Researcher: The target is a HigA family addiction module antidote protein from Gammaproteobacteria.

Target sequence: MTLVRSNKLPATHPGLIFKKRILEAHDLTVSEAAKKMHINRPHLNNFSTGKVSVTVPLAMKLEKSTGISAGFWLNLQKTYDLFINRNLIIDCEPLFNLKTA

Starting nanobody, numbered sequentially along its chain: EVQLVESGGRLVRTGGSLRLSCAASGFTSSITIMGWFRQAPGKEREVVAAIDFFGFFTWHADFVKGRFTISRDNAKNTVYLQMNSLKPEDTAVYYCAAVAGSPSGRGGGWSDYWGQGTQVTVSS

Modeller: All structures and binding changes here are computed predictions, not experimental observations.

Researcher: How does V99->L, in the binder's CDR3, change affinity for the target?

Modeller: It is predicted to lower it sharply. V99 rests against target T79, whereas the leucine variant has no reliable placement on the target. There may be too little room for a longer side chain.

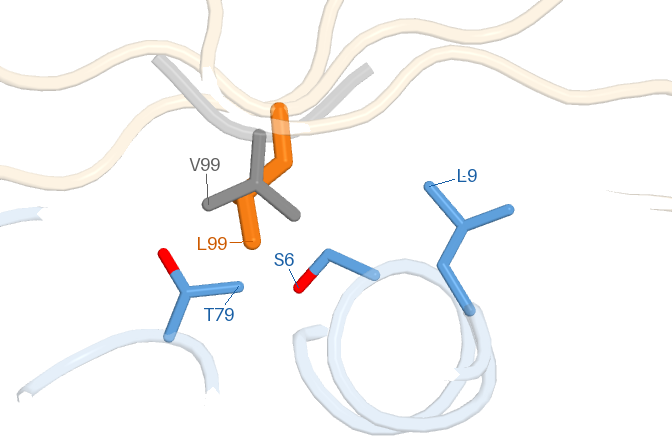
V99->L is shown with the old side chain in gray, the new one in orange, and target S6, L9 and T79 in blue. Only one of the repeated predictions is pictured each time, with dashes for its possible hydrogen bonds; a bond that most other predictions lack is treated as absent in the text.

Researcher: Does the A50->W variant, edited in CDR2, hold on to the target more tightly?

Modeller: Seemingly not; its modelled grip loosens greatly. The methyl group of A50 meets target L9. With tryptophan the binding arrangement becomes uncertain, plausibly because the large ring claims the space that leucine needs.

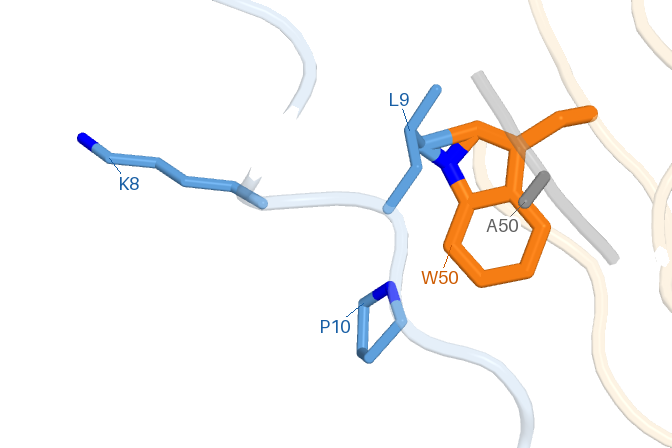
A50->W is shown with target K8, L9 and P10.

Researcher: Does G109->P, in CDR3, strengthen or weaken the complex?

Modeller: It does neither in the prediction, so the starting design remains the incumbent. G109 only grazes target K78, and proline finds no consistent partner. Little contact seems to be at stake.

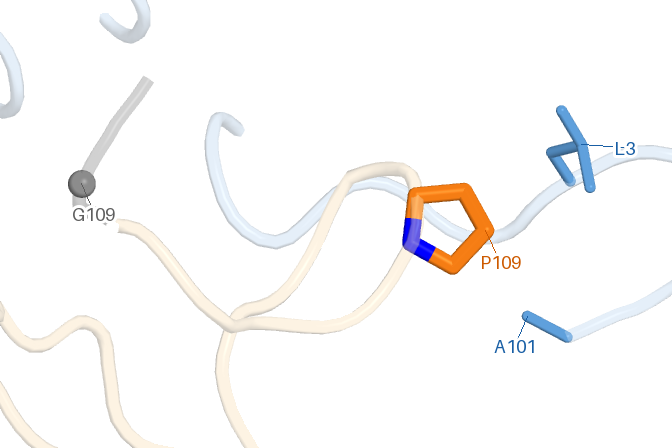
G109->P is shown with target L3 and A101, the old binder overlaid on the new pose.

Researcher: Would the CDR2 variant F56->W bind more weakly than the incumbent, or more strongly?

Modeller: More weakly, the prediction says. F56 lies against target K20 and R21, while tryptophan contacts target I17 and R21. The bigger ring gives up the lysine, and may simply fit this positively charged stretch of helix less well.

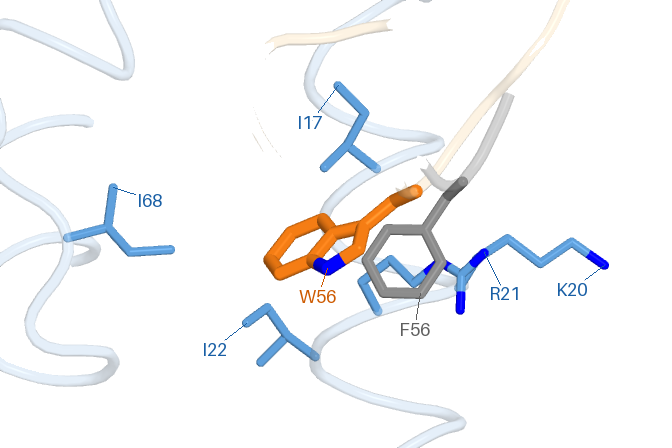
F56->W is shown with target residues including I17, K20 and R21.

Researcher: Categorise T32->N, in CDR1: affinity-enhancing, affinity-reducing or affinity-neutral.

Modeller: Affinity-reducing, as computed. T32 nestles among target F72, N75, L76 and T79, and hydrogen bonds to that threonine. Asparagine only brushes target L76 and T79, and binder V99 also loses its packing on target T79. Although asparagine can form hydrogen bonds, it probably lacks the compact, branched shape that suits this helical surface.

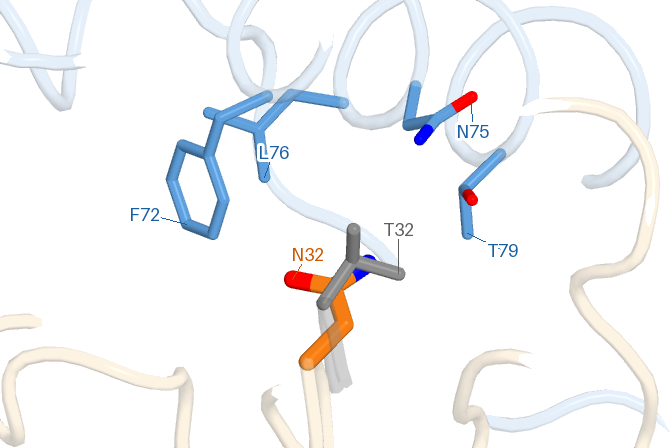
T32->N is shown with target F72, N75, L76 and T79.

Researcher: How does A50->G change affinity?

Modeller: It is expected to leave it about the same, so alanine stays. Glycine keeps just a faint contact with target L9, and binder V99 no longer packs against target T79. Taken with the tryptophan trial, this suggests that being small matters more here than the methyl contact itself.

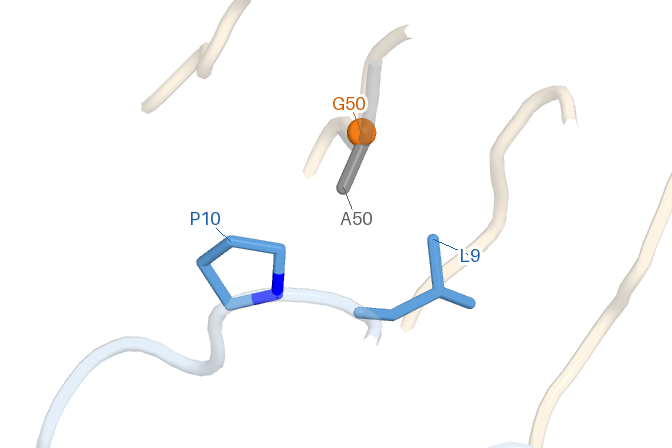
A50->G is shown with target L9 and P10.

Researcher: Does a variant combining T32->N with the CDR2 edit F57->T hold on more tightly?

Modeller: Seemingly not; its predicted grip is far looser. In the incumbent, T32 hydrogen bonds to target T79, and F57 spreads across target T12, L16, I17 and K20. The variant cannot be placed with confidence. T32->N alone costs less, so losing the aromatic ring probably adds to the damage.

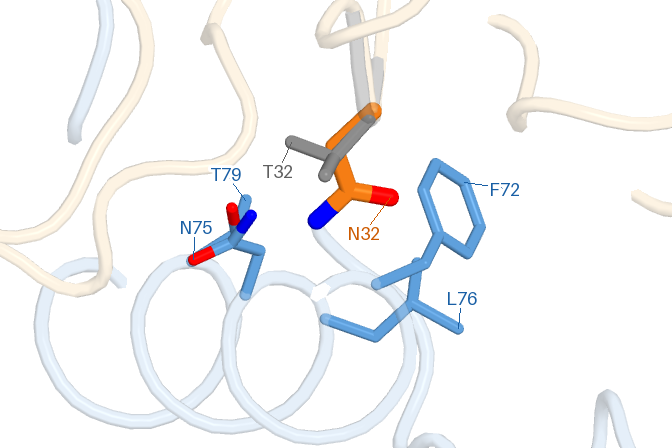
T32->N is shown with target F72, N75, L76 and T79, the variant overlaid on the earlier design's pose.

Researcher: Does M34->L, in CDR1, strengthen or weaken the complex?

Modeller: Neither, as modelled, and methionine is retained. Both side chains only skim target L9, so exchanging one hydrophobic residue for the other probably changes little that the target meets.

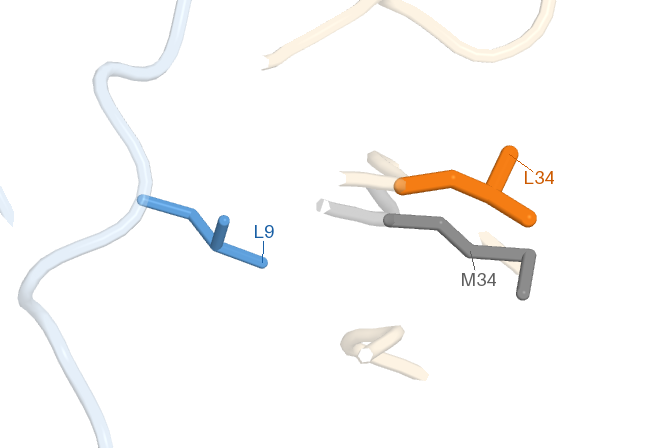
M34->L is shown with target L9.

Researcher: Would the CDR2 variant F54->T bind more weakly than the incumbent, or more strongly?

Modeller: More strongly, by prediction, and it becomes the incumbent. F54 contacts target I17, R21 and F72; threonine keeps only the arginine. However, binder F53, already against target F72, now also reaches target I17 and L76. Binder T32 loses its packing on target T79 but keeps the hydrogen bond. A likely reading is that removing one of two adjacent rings lets the other settle better.

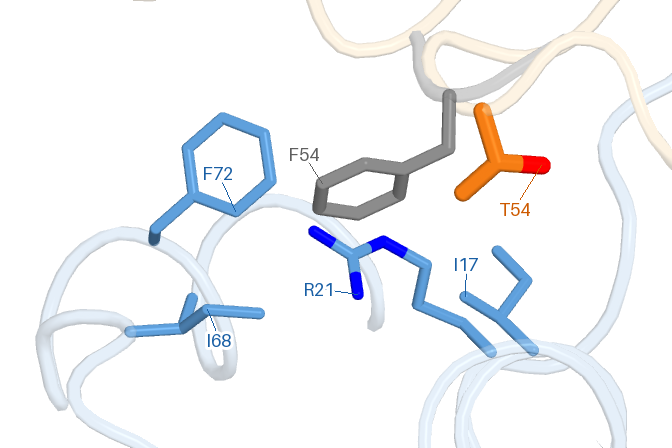
F54->T is shown with target I17, R21, I68 and F72.

Researcher: Categorise F56->D on that background: does it enhance affinity, reduce it or leave it alone?

Modeller: It enhances predicted affinity and is carried forward. Phenylalanine merely leans on target K20 and R21. Aspartate keeps the lysine contact and forms a salt bridge with the arginine, while binder T54 gains a backbone hydrogen bond to that same arginine. A short acidic side chain appears to suit this basic patch better than a ring.

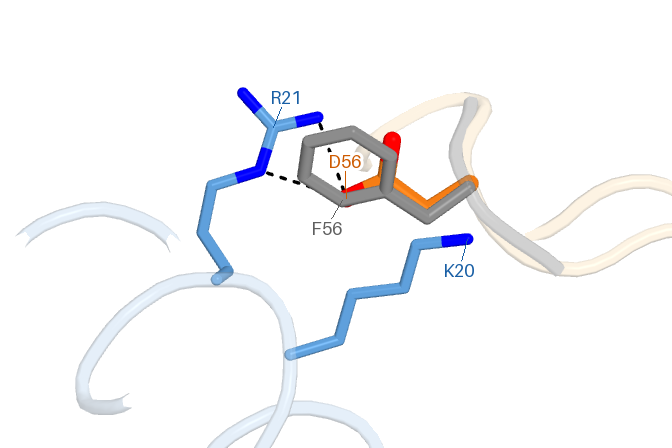
F56->D is shown with target K20 and R21.

Researcher: How does T32->S change affinity?

Modeller: It lowers computed affinity a great deal. T32 touches target F72, N75 and L76 and hydrogen bonds to target T79; serine keeps only the phenylalanine contact. Binder S30 picks up target F72, but binder A50 loses target L9. Serine still has a hydroxyl, so threonine's methyl group probably both fills space and helps orient the hydrogen bond.

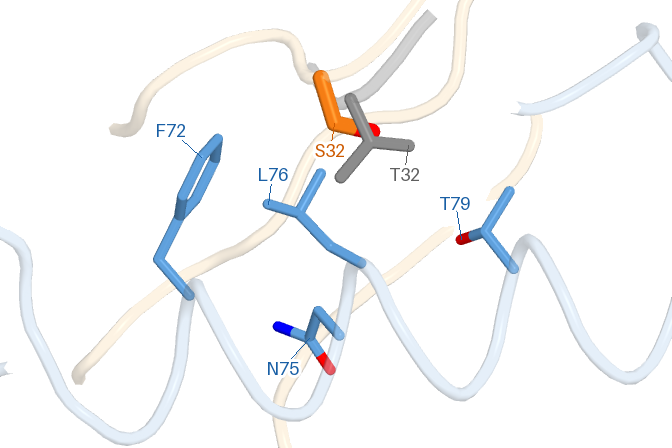
T32->S is shown with target F72, N75, L76 and T79.

Researcher: Does the G35->R variant, edited in CDR1, hold the target more tightly?

Modeller: Apparently not; its modelled hold is much weaker. G35 makes only glancing contact with target L9, and the arginine variant yields no dependable complex. A position with little contact can still be short of space, and a long, charged side chain may crowd out the target's loop.

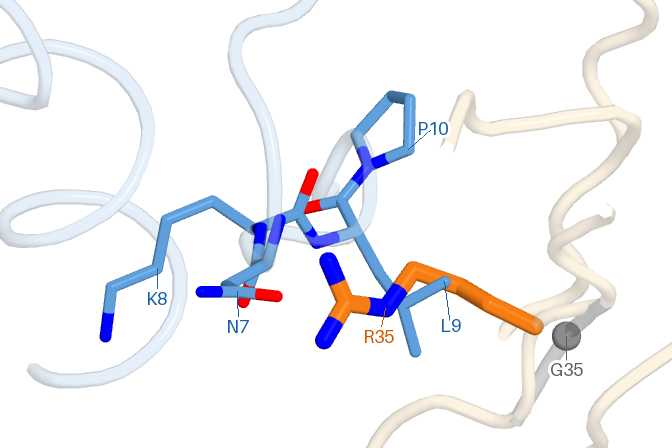
G35->R is shown with target N7, K8, L9 and P10, the variant overlaid on the earlier design's pose.

Researcher: Does D56->E strengthen or weaken the complex?

Modeller: It weakens the predicted complex severely. Glutamate still touches target K20, but aspartate's salt bridge to target R21 disappears, along with binder T54's backbone hydrogen bond to that arginine. A new contact between binder A50 and target P10 does not compensate. The charge is unchanged, so the extra methylene presumably puts the carboxylate out of position.

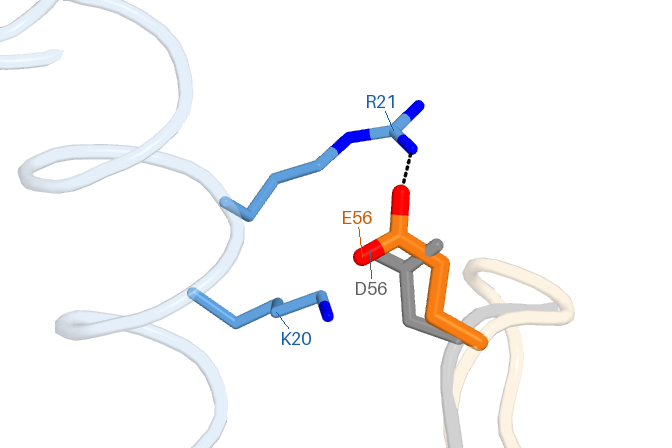
D56->E is shown with target K20 and R21.

Researcher: Would the CDR2 variant F53->M bind more weakly than the incumbent, or more strongly?

Modeller: Far more weakly, according to the prediction. F53 sits on the hydrophobic patch formed by target I17, F72 and L76, while the methionine variant has no trustworthy bound structure. Hydrophobicity alone seems insufficient, perhaps because a flexible chain cannot replace a broad, rigid ring.

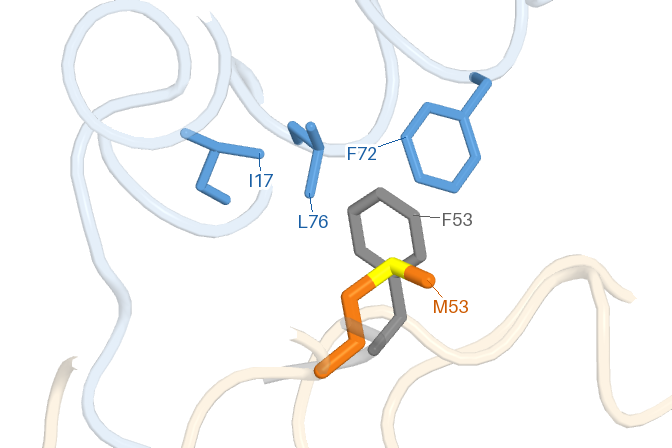
F53->M is shown with target I17, F72 and L76.

Researcher: Categorise F57->D: affinity-enhancing, affinity-reducing or affinity-neutral.

Modeller: Strongly affinity-reducing, as modelled. The edit removes the ring that covers target T12, L16, I17 and K20, and leaves the binder's placement unresolved. Despite the nearby lysine, this spot is largely nonpolar, so aspartate probably sacrifices packing and is costly to bury.

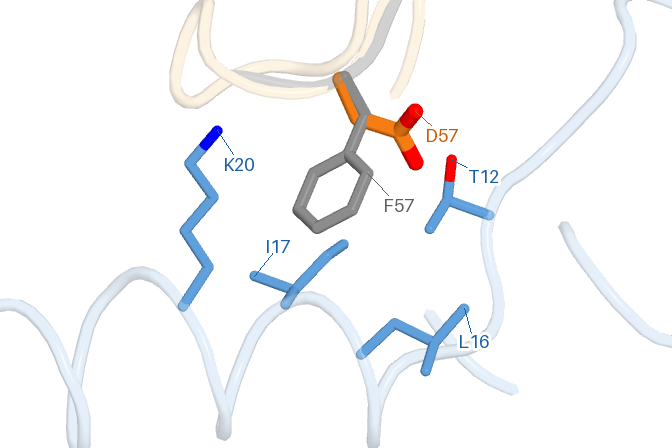
F57->D is shown with target T12, L16, I17 and K20, the variant overlaid on the earlier design's pose.

Researcher: How do I33->H in CDR1 and W110->R in CDR3 together change affinity?

Modeller: They are predicted to raise it, and both enter the incumbent. I33 contacts target L9 and A11; histidine keeps the alanine and hydrogen bonds to the backbone of target T12. W110 lies against target N75 and K78, whereas arginine rests on target L82. Binder A50, D52 and V99 also gain contacts with target P10, I17 and L9, respectively. Giving the loop's backbone a polar partner may help, as may the wider repacking, but neither edit is tested alone, so neither can take the credit.

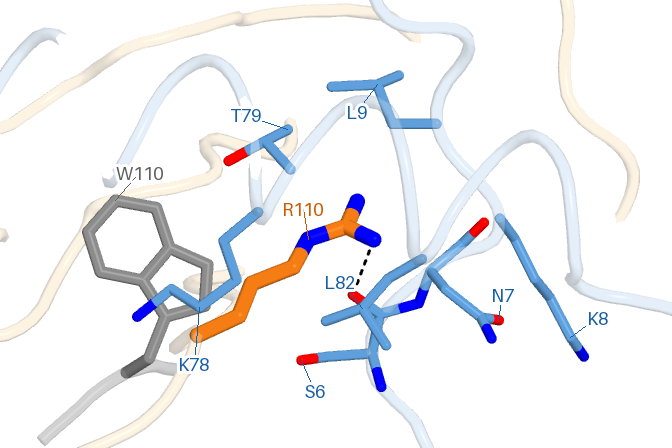
W110->R is shown with target residues including K78, T79 and L82.

Researcher: Does a variant with G35->I and D56->Q hold on more tightly?

Modeller: Seemingly not; its computed grip slackens drastically. In the incumbent, G35 lightly touches target L9, and D56 contacts target K20 and pairs with target R21. No convincing arrangement emerges for the variant. Isoleucine may crowd the loop, and neutral glutamine cannot form the salt bridge, but this trial cannot separate the two effects.

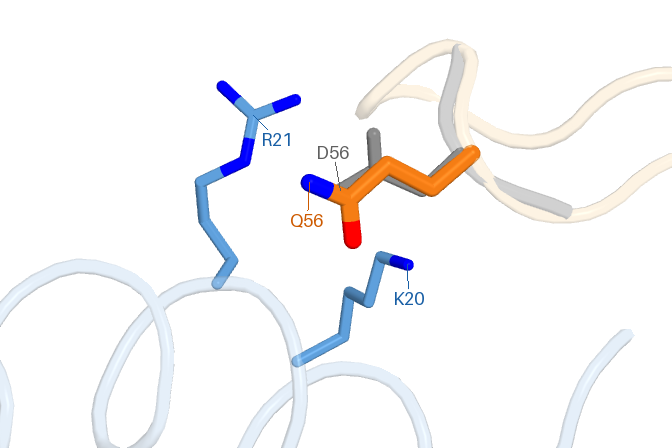
D56->Q is shown with target K20 and R21, the variant overlaid on the earlier design's pose.

Researcher: Would a variant with A50->W and F57->I bind more weakly than the incumbent, or more strongly?

Modeller: Much more weakly, by prediction. A50 fits against target L9 and P10, and F57 against target T12, L16, I17 and K20; where the variant sits is unclear. A50->W is very damaging alone in the starting design and could account for this, so isoleucine's own effect is unknown.

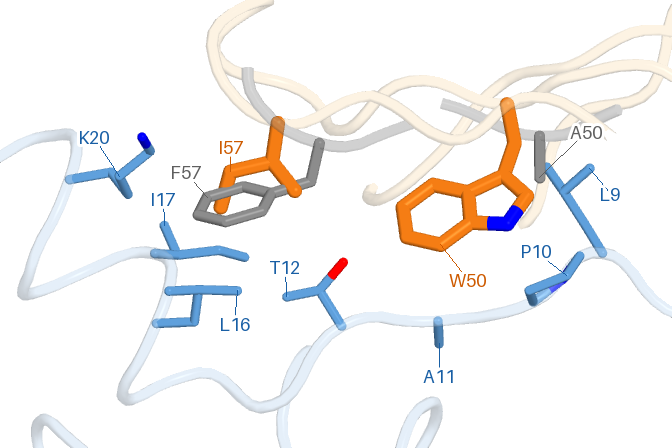
F57->I and A50->W are shown with target L9, P10, A11, T12, L16, I17 and K20.

Researcher: Which design is best overall?

Modeller: The one carrying I33->H, F54->T, F56->D and W110->R. It is predicted to bind far better than the start, and its interface is modelled with confidence.

Its sequence: EVQLVESGGRLVRTGGSLRLSCAASGFTSSITHMGWFRQAPGKEREVVAAIDFTGDFTWHADFVKGRFTISRDNAKNTVYLQMNSLKPEDTAVYYCAAVAGSPSGRGGGRSDYWGQGTQVTVSS

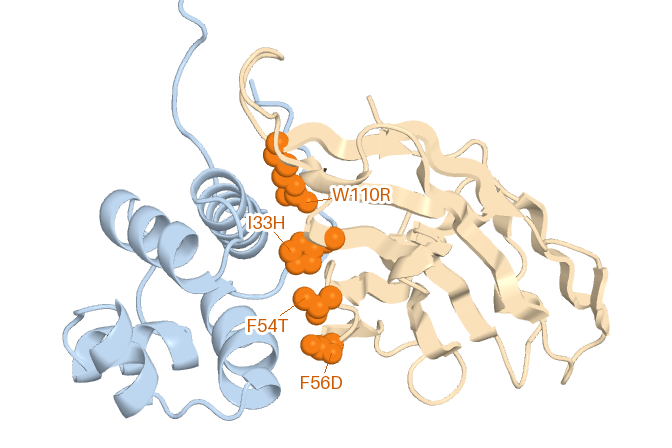
The whole final complex is shown with the target in pale blue, the binder in pale orange, and side chains that differ from the start as orange spheres.

Researcher: What does this target want from a binder?

Modeller: The predictions favor closely fitted packing on its helices. That means phenylalanine at binder position 53 against target I17, F72 and L76, and another at binder position 57 against target T12, L16, I17 and K20. Threonine at binder position 32 adds both packing and a hydrogen bond to target T79.

At target K20 and R21, they favor aspartate at binder position 56, with a compact threonine at 54. The target loop around L9 and P10 is met by binder F37, V47, A50, W59 and V99, and appears to need small residues at binder positions 35 and 50. Binder H33 and R110 are favored as a pair, reaching the backbone of target T12 and the side of the helix at target L82.

On the binder, the predictions argue against bulk at 35 or 50, leucine at 99, and giving up the rings at 53 or 57. They also warn against conservative-looking swaps such as serine at 32 or glutamate at 56, where shape and reach seem to matter as much as the chemical group.